An arginine on a helix, with a glutamate and small loop residues nearby, marks the binding site on this target: a gammaproteobacterial protein annotated as a DSP-PTPase phosphatase fused to an NAD+ kinase domain, possibly shown here only in part. The binder is a nanobody. All structures and binding effects below are model predictions, not experimental findings.

Target: MKIFNKLFILGVVLAASMGCSPSKAPTLDTALIEQAQITNLTATDAASFTAGQPTEAQFQTLAEAGVKHIVNLRTAGELDWDEQAHVQSLGMEYHHIPVAGATGVNSDNARKLQQLLSGLDGEPVLVHCGSGNRVGALVALAEGETNGSDIEAAIAEGKRWGLTRLEPVVREKLSQ

Starting nanobody: EVQLVESGGGLVQAGGSLRLSCVASGITSLSPFMAWYRQPPGNERDWVATIDTLGTLYADSVKGRFTVSRDNAKNTLYLQMNSLEPEDTATYYCWDESKDIWGQGTLVTVSS

Predicted structure:
Amino acid sequence: MKIFNKLFILGVVLAASMGCSPSKAPTLDTALIEQAQITNLTATDAASFTAGQPTEAQFQTLAEAGVKHIVNLRTAGELDWDEQAHVQSLGMEYHHIPVAGATGVNSDNARKLQQLLSGLDGEPVLVHCGSGNRVGALVALAEGETNGSDIEAAIAEGKRWGLTRLEPVVREKLSQ
Amino acid sequence: EVQLVESGGGLVQAGGSLRLSCVASGITSLSPFMAWYRQPPGNERDWVATIDTLGTLYADSVKGRFTVSRDNAKNTLYLQMNSLEPEDTATYYCWDESKDIWGQGTLVTVSS
């Protein structure tokens, strides 16, 4: 029995030497993000997510999972706490594009979101509002207005980004 | 515990009017971003109107007939429905977009 114990010790030493590499860039732990049960969470691209409002604990989980950017579309009147300070204390970057409900779904805000996301260069990001609908609505509007996509293609792209209840609002705006 | 409670539904003849109310209860105030939806019998829930800090928006089917408004002191959202048509028959719901919560609904039946 003493010989087997020494073999286990040697296996542990080999594992320890392999685990010391600092070249391990933060790996995005998508399983951990999904286990956090963030309201209406949807993965959109390789390292991007849309959701409703995360809790304080869920922001901590996002940071632990390797998310680097939080984009908040809620206005100051919707927040009863300092989300920016909390997100920054966890080592994530905080970006704020206040979208004032359905009327705030407009060309200027759609372009701001599109430009922000393009500038993140594929770094892990979560974009949120109250329900995720404003995120998908802005994506749909940008697709229809900027890319010249027809309404159905624009709505399909918005749905991929969490558009649900605001779909009729976007359809009406794209028809004008 | 935050609840939205709709009221003011009922049976009305075509061409008539109703005023719906949505009262927020609990320790929170009415959100700046509120909406009315409706679910016709056997159909999906459809958007009716939105009120937010920039103004109001209406579905084409209700423009000129319905008016959304709010009284923040009473934590109440209103929907004034005029020139009602049988196609307006539905359960009407208020939605707090900021909190992502719904009321229980109030039934409106418009007879021809």
């Amino acid at each position: 029995m003493k010989i087997f114990n020494k073999l286990f010790i040697l296996g542990v030493v080999l594992a320890a030497s392999m685990g010391c590499s600092p070249s391990k860039a933060p790996t995005l732990d998508t399983a951990l993000i999904e286990q956090a049960q963030i309201t209406n969470l949807t993965a959109t691209d390789a390292a991007s997510f849309t959701a409703g409002q995360p809790t304080e604990a869920q922001f901590q989980t996002l940071a632990e999972a390797g998310v680097k950017h939080i984009v908040n579309l809620r206005t100051a009147g919707e927040l009863d706490w300092d989300e920016q300070a909390h997100v920054q204390s966890l080592g994530m970057e905080y970006h704020h594009i206040p979208v004032a409900g359905a009327t705030g779904v407009n060309s200027d805000n759609a372009r701001k979101l599109q430009q922000l996301l393009s500038g993140l260069d594929g770094e892990p990001v979560l974009v949120h509002c109250g329900s995720g609908n404003r995120v998908g609505a802005l994506v749909a509007l940008a697709e229809g207005e900027t890319n010249g996509s027809d309404i159905e293609a624009a709505i399909a792209e918005g749905k991929r980004w969490g558009l649900t209840r605001l779909e009729p609002v976007v359809r009406e705006k794209l028809s004008q | 515990e935050v609840q939205l409670v709709e009221s003011g539904g009922g049976l009305v003849q075509a061409g008539g009017s109703l005023r719906l109310s949505c009262v927020a209860s609990g320790i929170t105030s009415l959100s700046p971003f509120m909406a009315w939806y409706r679910q016709p019998p056997g159909n999906e829930r459809d958007w009716v109107a939105t009120i937010d800090t920039l103004g109001t928006l209406y579905a084409d089917s209700v423009k000129g007939r319905f008016t959304v408004s709010r009284d923040n002191a009473k934590n109440t959202l209103y929907l004034q429905m005029n020139s009602l048509e049988p196609e307006d028959t539905a359960t009407y719901y208020c939605w707090d977009e900021s909190k992502d919560i719904w009321g229980q609904g109030t039934l409106v039946t418009v007879s021809s």

Numbering is sequential along each chain, with no antibody scheme. The arginine is target R134 and the glutamate is target E78. Edits are always to the binder, and each variant is compared with the parent, the best design so far.

What does L30S/M34L do, given that neither CDR1 residue holds a steady contact with the target?

Prediction: The variant ranks better and becomes the parent. S30 grazes target G77, while L34 stays out of contact. Binder P32 now rests on target E78, and binder W95 on target N133. The benefit may be indirect, through the shape of CDR1, and cannot be assigned to either edit.

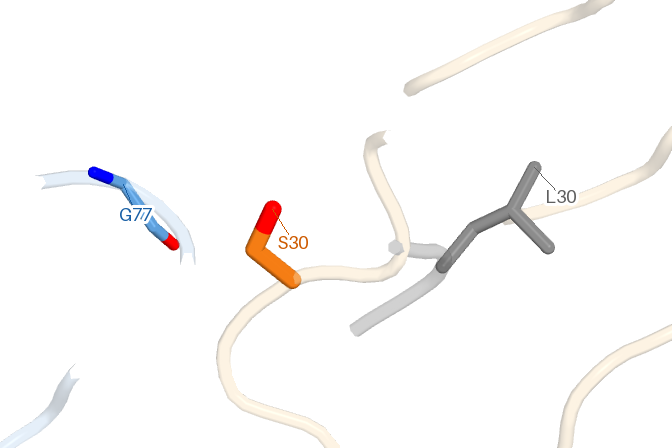
L30S beside target G77, with the old binder laid onto the new pose; old side chains are gray, new ones orange and target residues blue. Dashes in these pictures mark polar contacts in a single prediction; the text counts only contacts that most of the models share.

P32 in CDR1 lies against target E78, and T50 in CDR2 against target A102. How does P32S/T50V fare?

Prediction: The pair is predicted to be harmless, and the parent stays. S32 loses the contact, while the similarly sized V50 keeps its own. Opposing small effects could be cancelling.

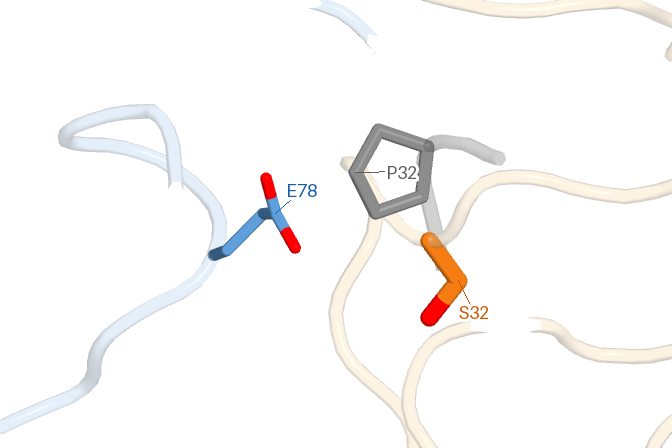
P32S with target E78.

T53 in CDR2 brushes target A100. S98 in CDR3 hydrogen-bonds to target E78 and, through its backbone, to target R74. What follows from T53L/S98N?

Prediction: The modelled interaction gets weaker. L53 packs against target T75 and A100. N98 bonds to target E78 and R134 but loses R74, so the longer side chain may displace the loop. New contacts do not guarantee a gain.

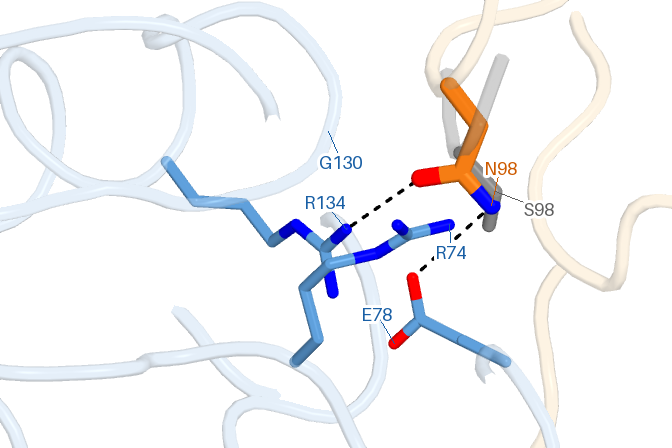
S98N among target R74, E78, G130 and R134.

S30 grazes target G77, and L57 in CDR2 covers target A102 and T103. What about S30L/L57K?

Prediction: This variant is far less likely to bind, by the model, and has no reliable pose. Lysine brings charge to a largely nonpolar contact, a plausible cost, though restoring L30 may also contribute.

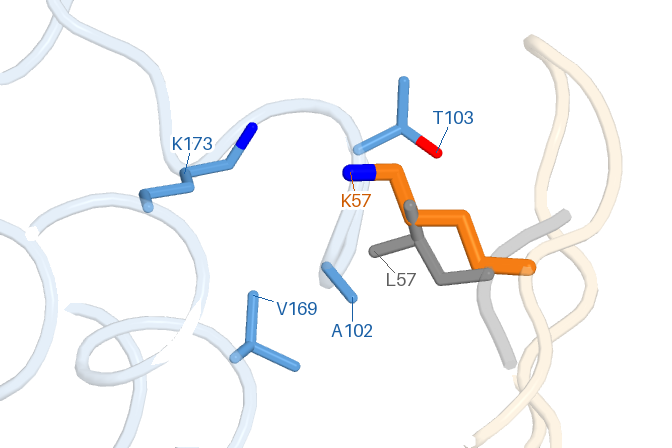
L57K near target A102, T103, V169 and K173.

F33 in CDR1 spreads across target T75, E78, A100, G101 and R134, whereas Y58 in CDR2 just reaches target E172. What is the effect of F33V/Y58I?

Prediction: The ranking hardly moves, and the parent is retained. V33 touches only target E78, and I58 stays peripheral. The contacts do not explain why losing so much packing costs so little.

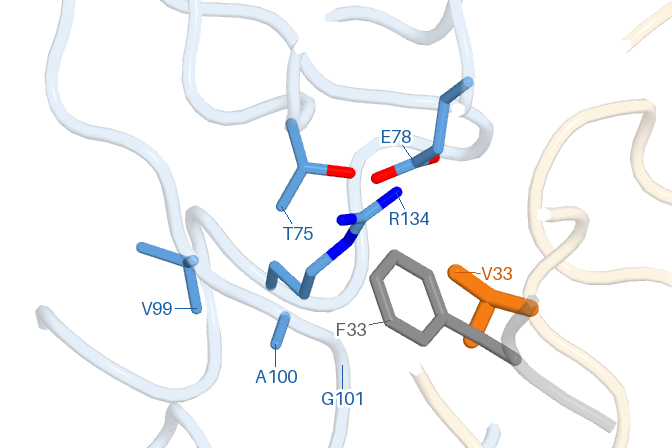
F33V with target T75, E78, A100, G101 and R134.

S29 has no steady partner. In CDR3, W95 lies against target N133 and R165, and D100 bonds to target N40 and touches S131. How does S29A/W95N/D100N compare?

Prediction: It is predicted to destabilize the complex greatly. A29 remains unengaged, and both asparagines hydrogen-bond to target R165. These bonds probably cannot replace a broad ring against the arginine and a negative charge nearby.

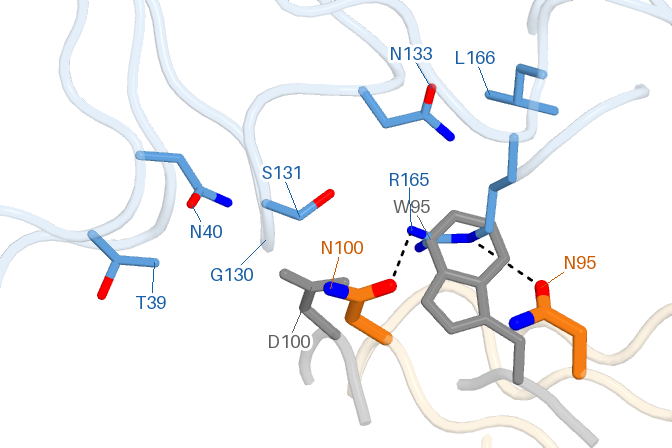
W95N and D100N near target N40, S131, N133 and R165.

E97 in CDR3 forms a salt bridge with target R134 and bonds to S131, close to the like-charged E78. With P32 on target E78 and Y58 skimming E172, what does P32S/Y58R/E97D do?

Prediction: The variant ranks worse. D97 keeps the salt bridge but not the bond to target S131, S32 loses contact, and R58 only skims target E172. Lost contacts may account for the decline, but no edit is isolated.

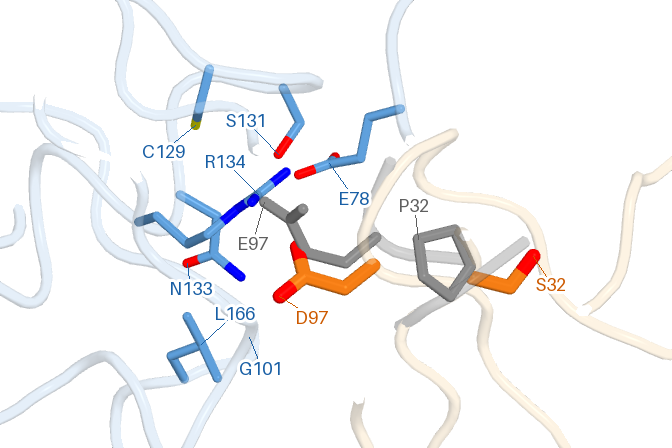
E97D and P32S with target E78, S131 and R134.

Y58 sits at the fringe by target E172, while D100 engages target N40 and S131. What happens with Y58D/D100R?

Prediction: The modelled interaction gets much weaker, leaving no dependable pose. Repulsion is plausible at both sites, with D58 near target E172 and R100 near target R165.

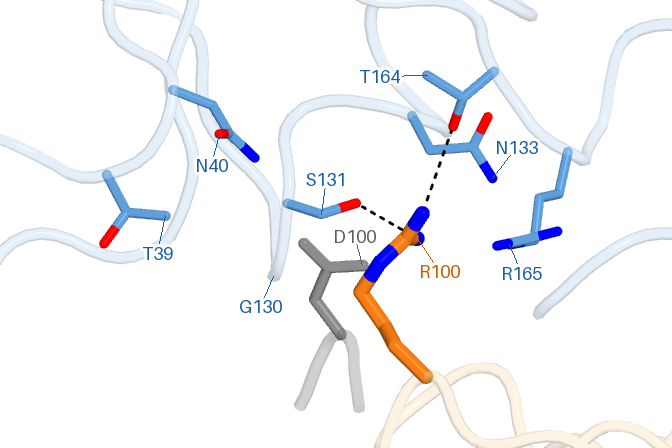
D100R near target N40, S131 and R165.

P32 and S98 both touch target E78, and the backbone of S98 bonds to target R74. Where does P32L/S98D land?

Prediction: It is less likely to bind, by the model. L32 packs against target G77 and E78. D98 makes salt bridges to target R74 and R134, but also sits near the negative E78, which may offset them.

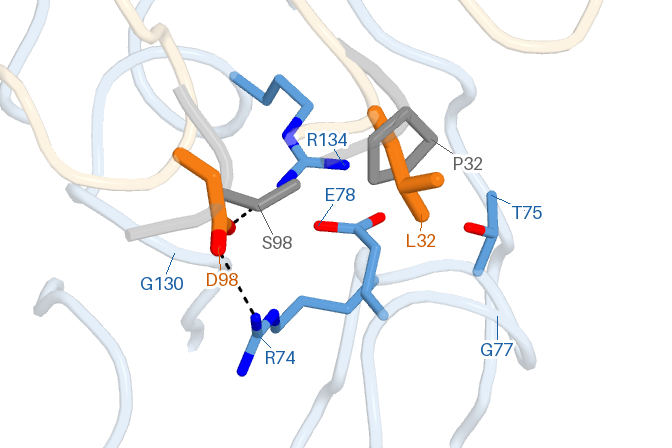
S98D and P32L among target R74, G77, E78 and R134.

How does S30L/S98I fare, replacing the serine that grazes target G77 and the one that bonds to target R74 and E78?

Prediction: The pair is predicted to be very harmful. L30 makes no steady contact, and I98 touches target E78 without either hydrogen bond. A bulky nonpolar group probably suits this charged spot poorly, although the reversal at binder position 30 could share the blame.

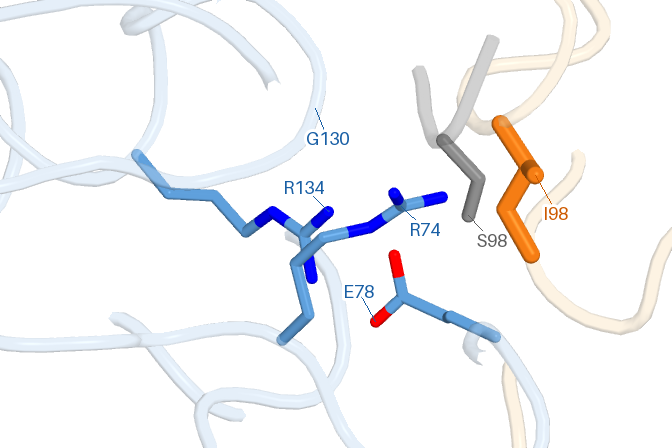
S98I with target R74, E78, G130 and R134.

T50 touches target A102, Y58 skims target E172, and E97 engages target S131 and R134. What comes of T50V/Y58R/E97D?

Prediction: The modelled interaction gets stronger, and this variant becomes the parent. V50 stays on target A102, and R58 stays peripheral. D97 keeps the R134 salt bridge, packs against target G130, and bonds to both backbone and side chain of target S131. Binder D100 gains a salt bridge to target R165, while binder F33 shifts from target T75, E78 and A100 toward A102 and L166.

The shorter acid may draw CDR3 closer to the target loop. Yet Y58R/E97D ranked worse alongside P32S, so the benefit seems to depend on keeping P32, adding V50, or both.

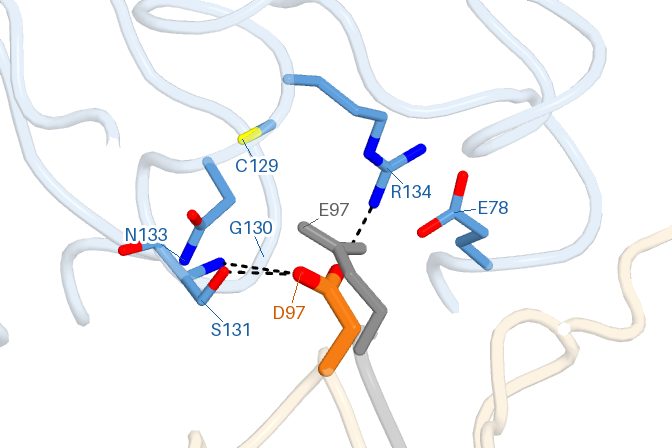
E97D with target E78, G130, S131 and R134.

F33 now touches target G101, A102, R134 and L166, W95 lies on target R165, and D97 holds target S131 and R134. What does F33W/W95T/D97N do?

Prediction: It ranks far worse, and the model finds no convincing pose. Crowding by W33, loss of the ring at binder position 95 and neutralization of D97 are all possible causes.

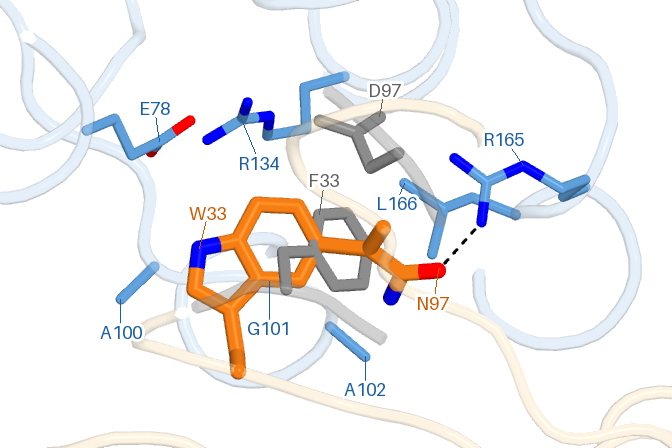
F33W and D97N near target G101, A102, R134 and L166.

F33, L54 and L57 cover the target stretch from A100 to T103, with F33 also reaching R134 and L166. How does F33D/L54D/L57S compare?

Prediction: The edits are predicted to destabilize the complex severely, and no pose is trustworthy. Polar and charged groups are probably costly to bury against these small, mostly nonpolar residues.

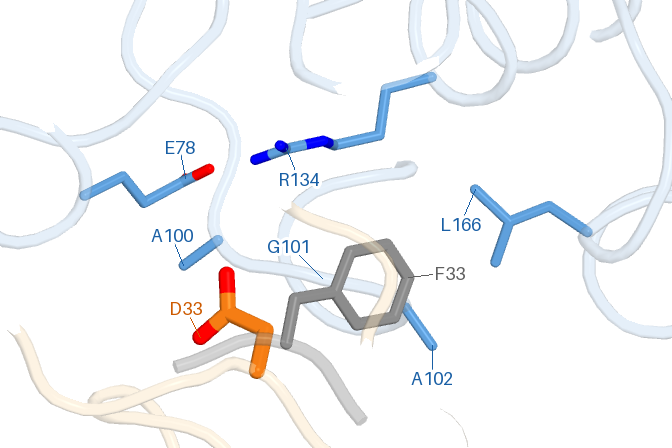
F33D near target A100, G101, A102, R134 and L166.

F33 and D97 both meet target R134, by packing and by charge respectively. What follows from F33L/D97T?

Prediction: Binding is far less likely, by the model, with no settled pose. Threonine cannot form the salt bridge. Since an earlier parent tolerated valine at binder position 33, the lost acid is the stronger suspect, though not a proven one.

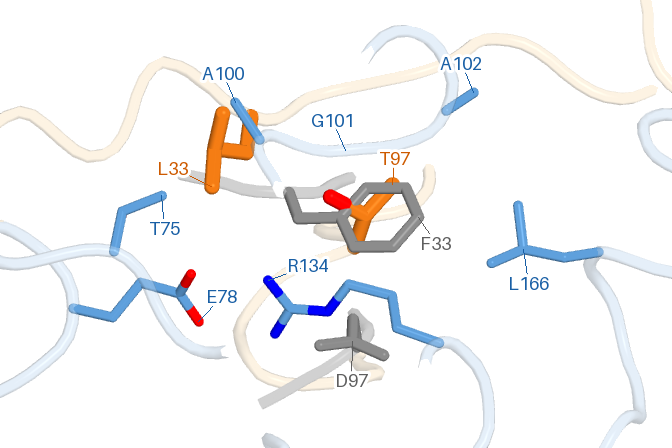
F33L and D97T with target E78, A102, R134 and L166.

D52 in CDR2 bonds to the backbone of target A102 and T103 and to the T103 side chain. R58 brushes target E172, and D100 engages target N40, S131 and R165. What about D52Y/R58K/D100N?

Prediction: This variant ranks much worse and cannot be placed with confidence. Tyrosine is unlikely to reproduce the compact carboxylate's hydrogen bonds, and N100 gives up the charge facing target R165.

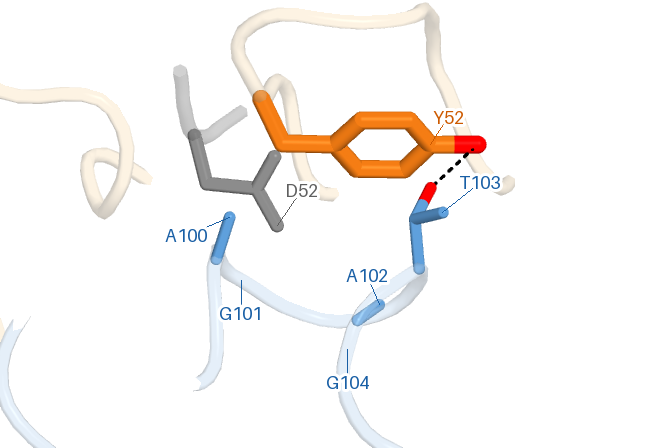
D52Y beside target A100 through G104.

L57 covers target A102 and T103, while D97 sits against target G130, S131 and R134. What is the effect of L57F/D97E?

Prediction: The modelled interaction weakens sharply. F57 leaves target T103 and reaches toward V169 and K173. E97 keeps the salt bridge, but the backbone-to-backbone bond with target S131 disappears. Either larger side chain could disturb the fit.

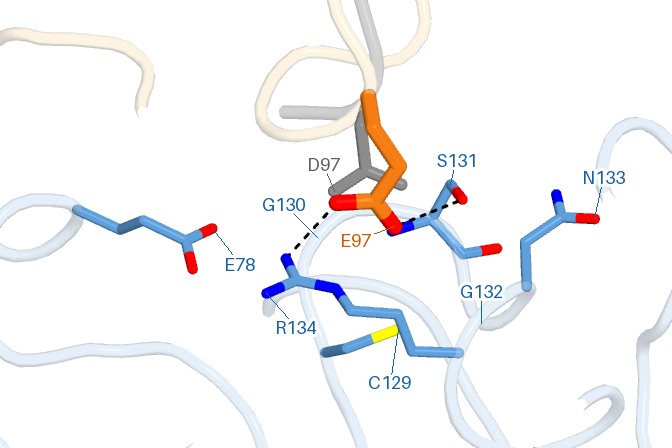
D97E with target E78, G130, S131 and R134.

V50 touches target A102, L54 touches target A100, and D97 holds the target's G130, S131 and R134. How does V50T/L54S/D97E fare?

Prediction: The combination is predicted to be strongly harmful. T50 loses contact, and S54 merely brushes target T103. E97 retains the salt bridge but loses target G130 and the backbone-to-backbone bond. An earlier parent carried both T50 and E97, so lost leucine packing may add to the cost of undoing those edits.

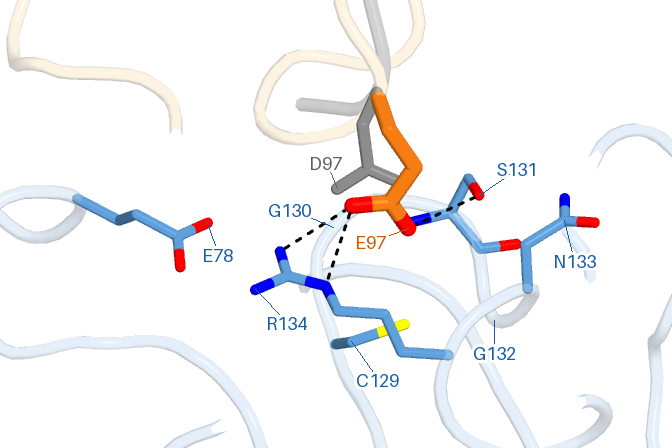
D97E among target E78, G130, S131 and R134.

With L57 on target A102 and T103, and D97 paired with target R134, what does L57Q/D97T do?

Prediction: It ranks far worse, without a credible pose. It gives up both a nonpolar side chain and a salt bridge, and either loss could be responsible.

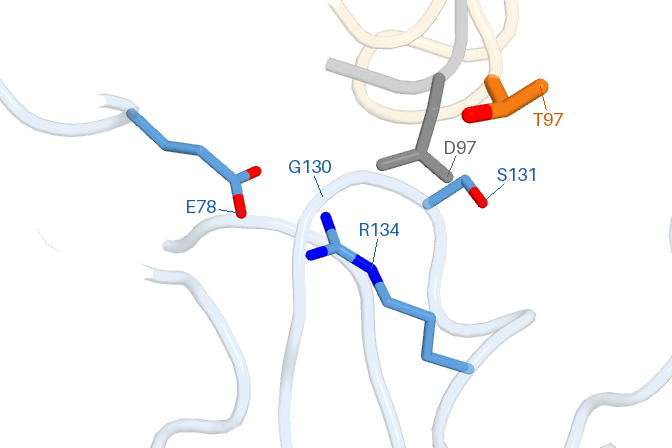
D97T near target E78, G130, S131 and R134, with the variant laid onto the earlier design's pose.

The best design overall carries L30S/M34L/T50V/Y58R/E97D. It ranks far better than the start, with a confidently predicted interface.

Final nanobody: EVQLVESGGGLVQAGGSLRLSCVASGITSSSPFLAWYRQPPGNERDWVAVIDTLGTLRADSVKGRFTVSRDNAKNTLYLQMNSLEPEDTATYYCWDDSKDIWGQGTLVTVSS

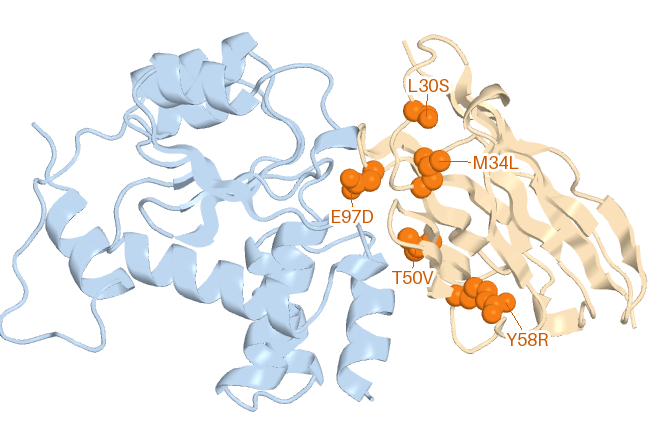
The final complex, with the target pale blue, the binder pale orange and side chains that differ from the start as orange spheres.

The predictions favor acids facing the target's arginines: binder D97 at R134 and S131, and binder D100 at R165 and N40. Aspartate at binder position 97 is favored in the company of P32 and V50. Against the target's A100 to T103 stretch, they favor the compact hydrogen-bonding D52 surrounded by nonpolar F33, V50, L54 and L57, although position 33 shows some tolerance. Aromatic binder residues complete the modelled interface, with Y37, W95 and W102 on target R165, and W47 on target P168, V169 and E172. Of these, only W95 is tested.

The predictions also favor keeping serine at binder positions 30 and 98. They disfavor neutralizing or reversing the acids, making the CDR2 leucines polar, and enlarging positions 52 or 57. Because every variant combines edits, these preferences are inferences from patterns, not isolated effects.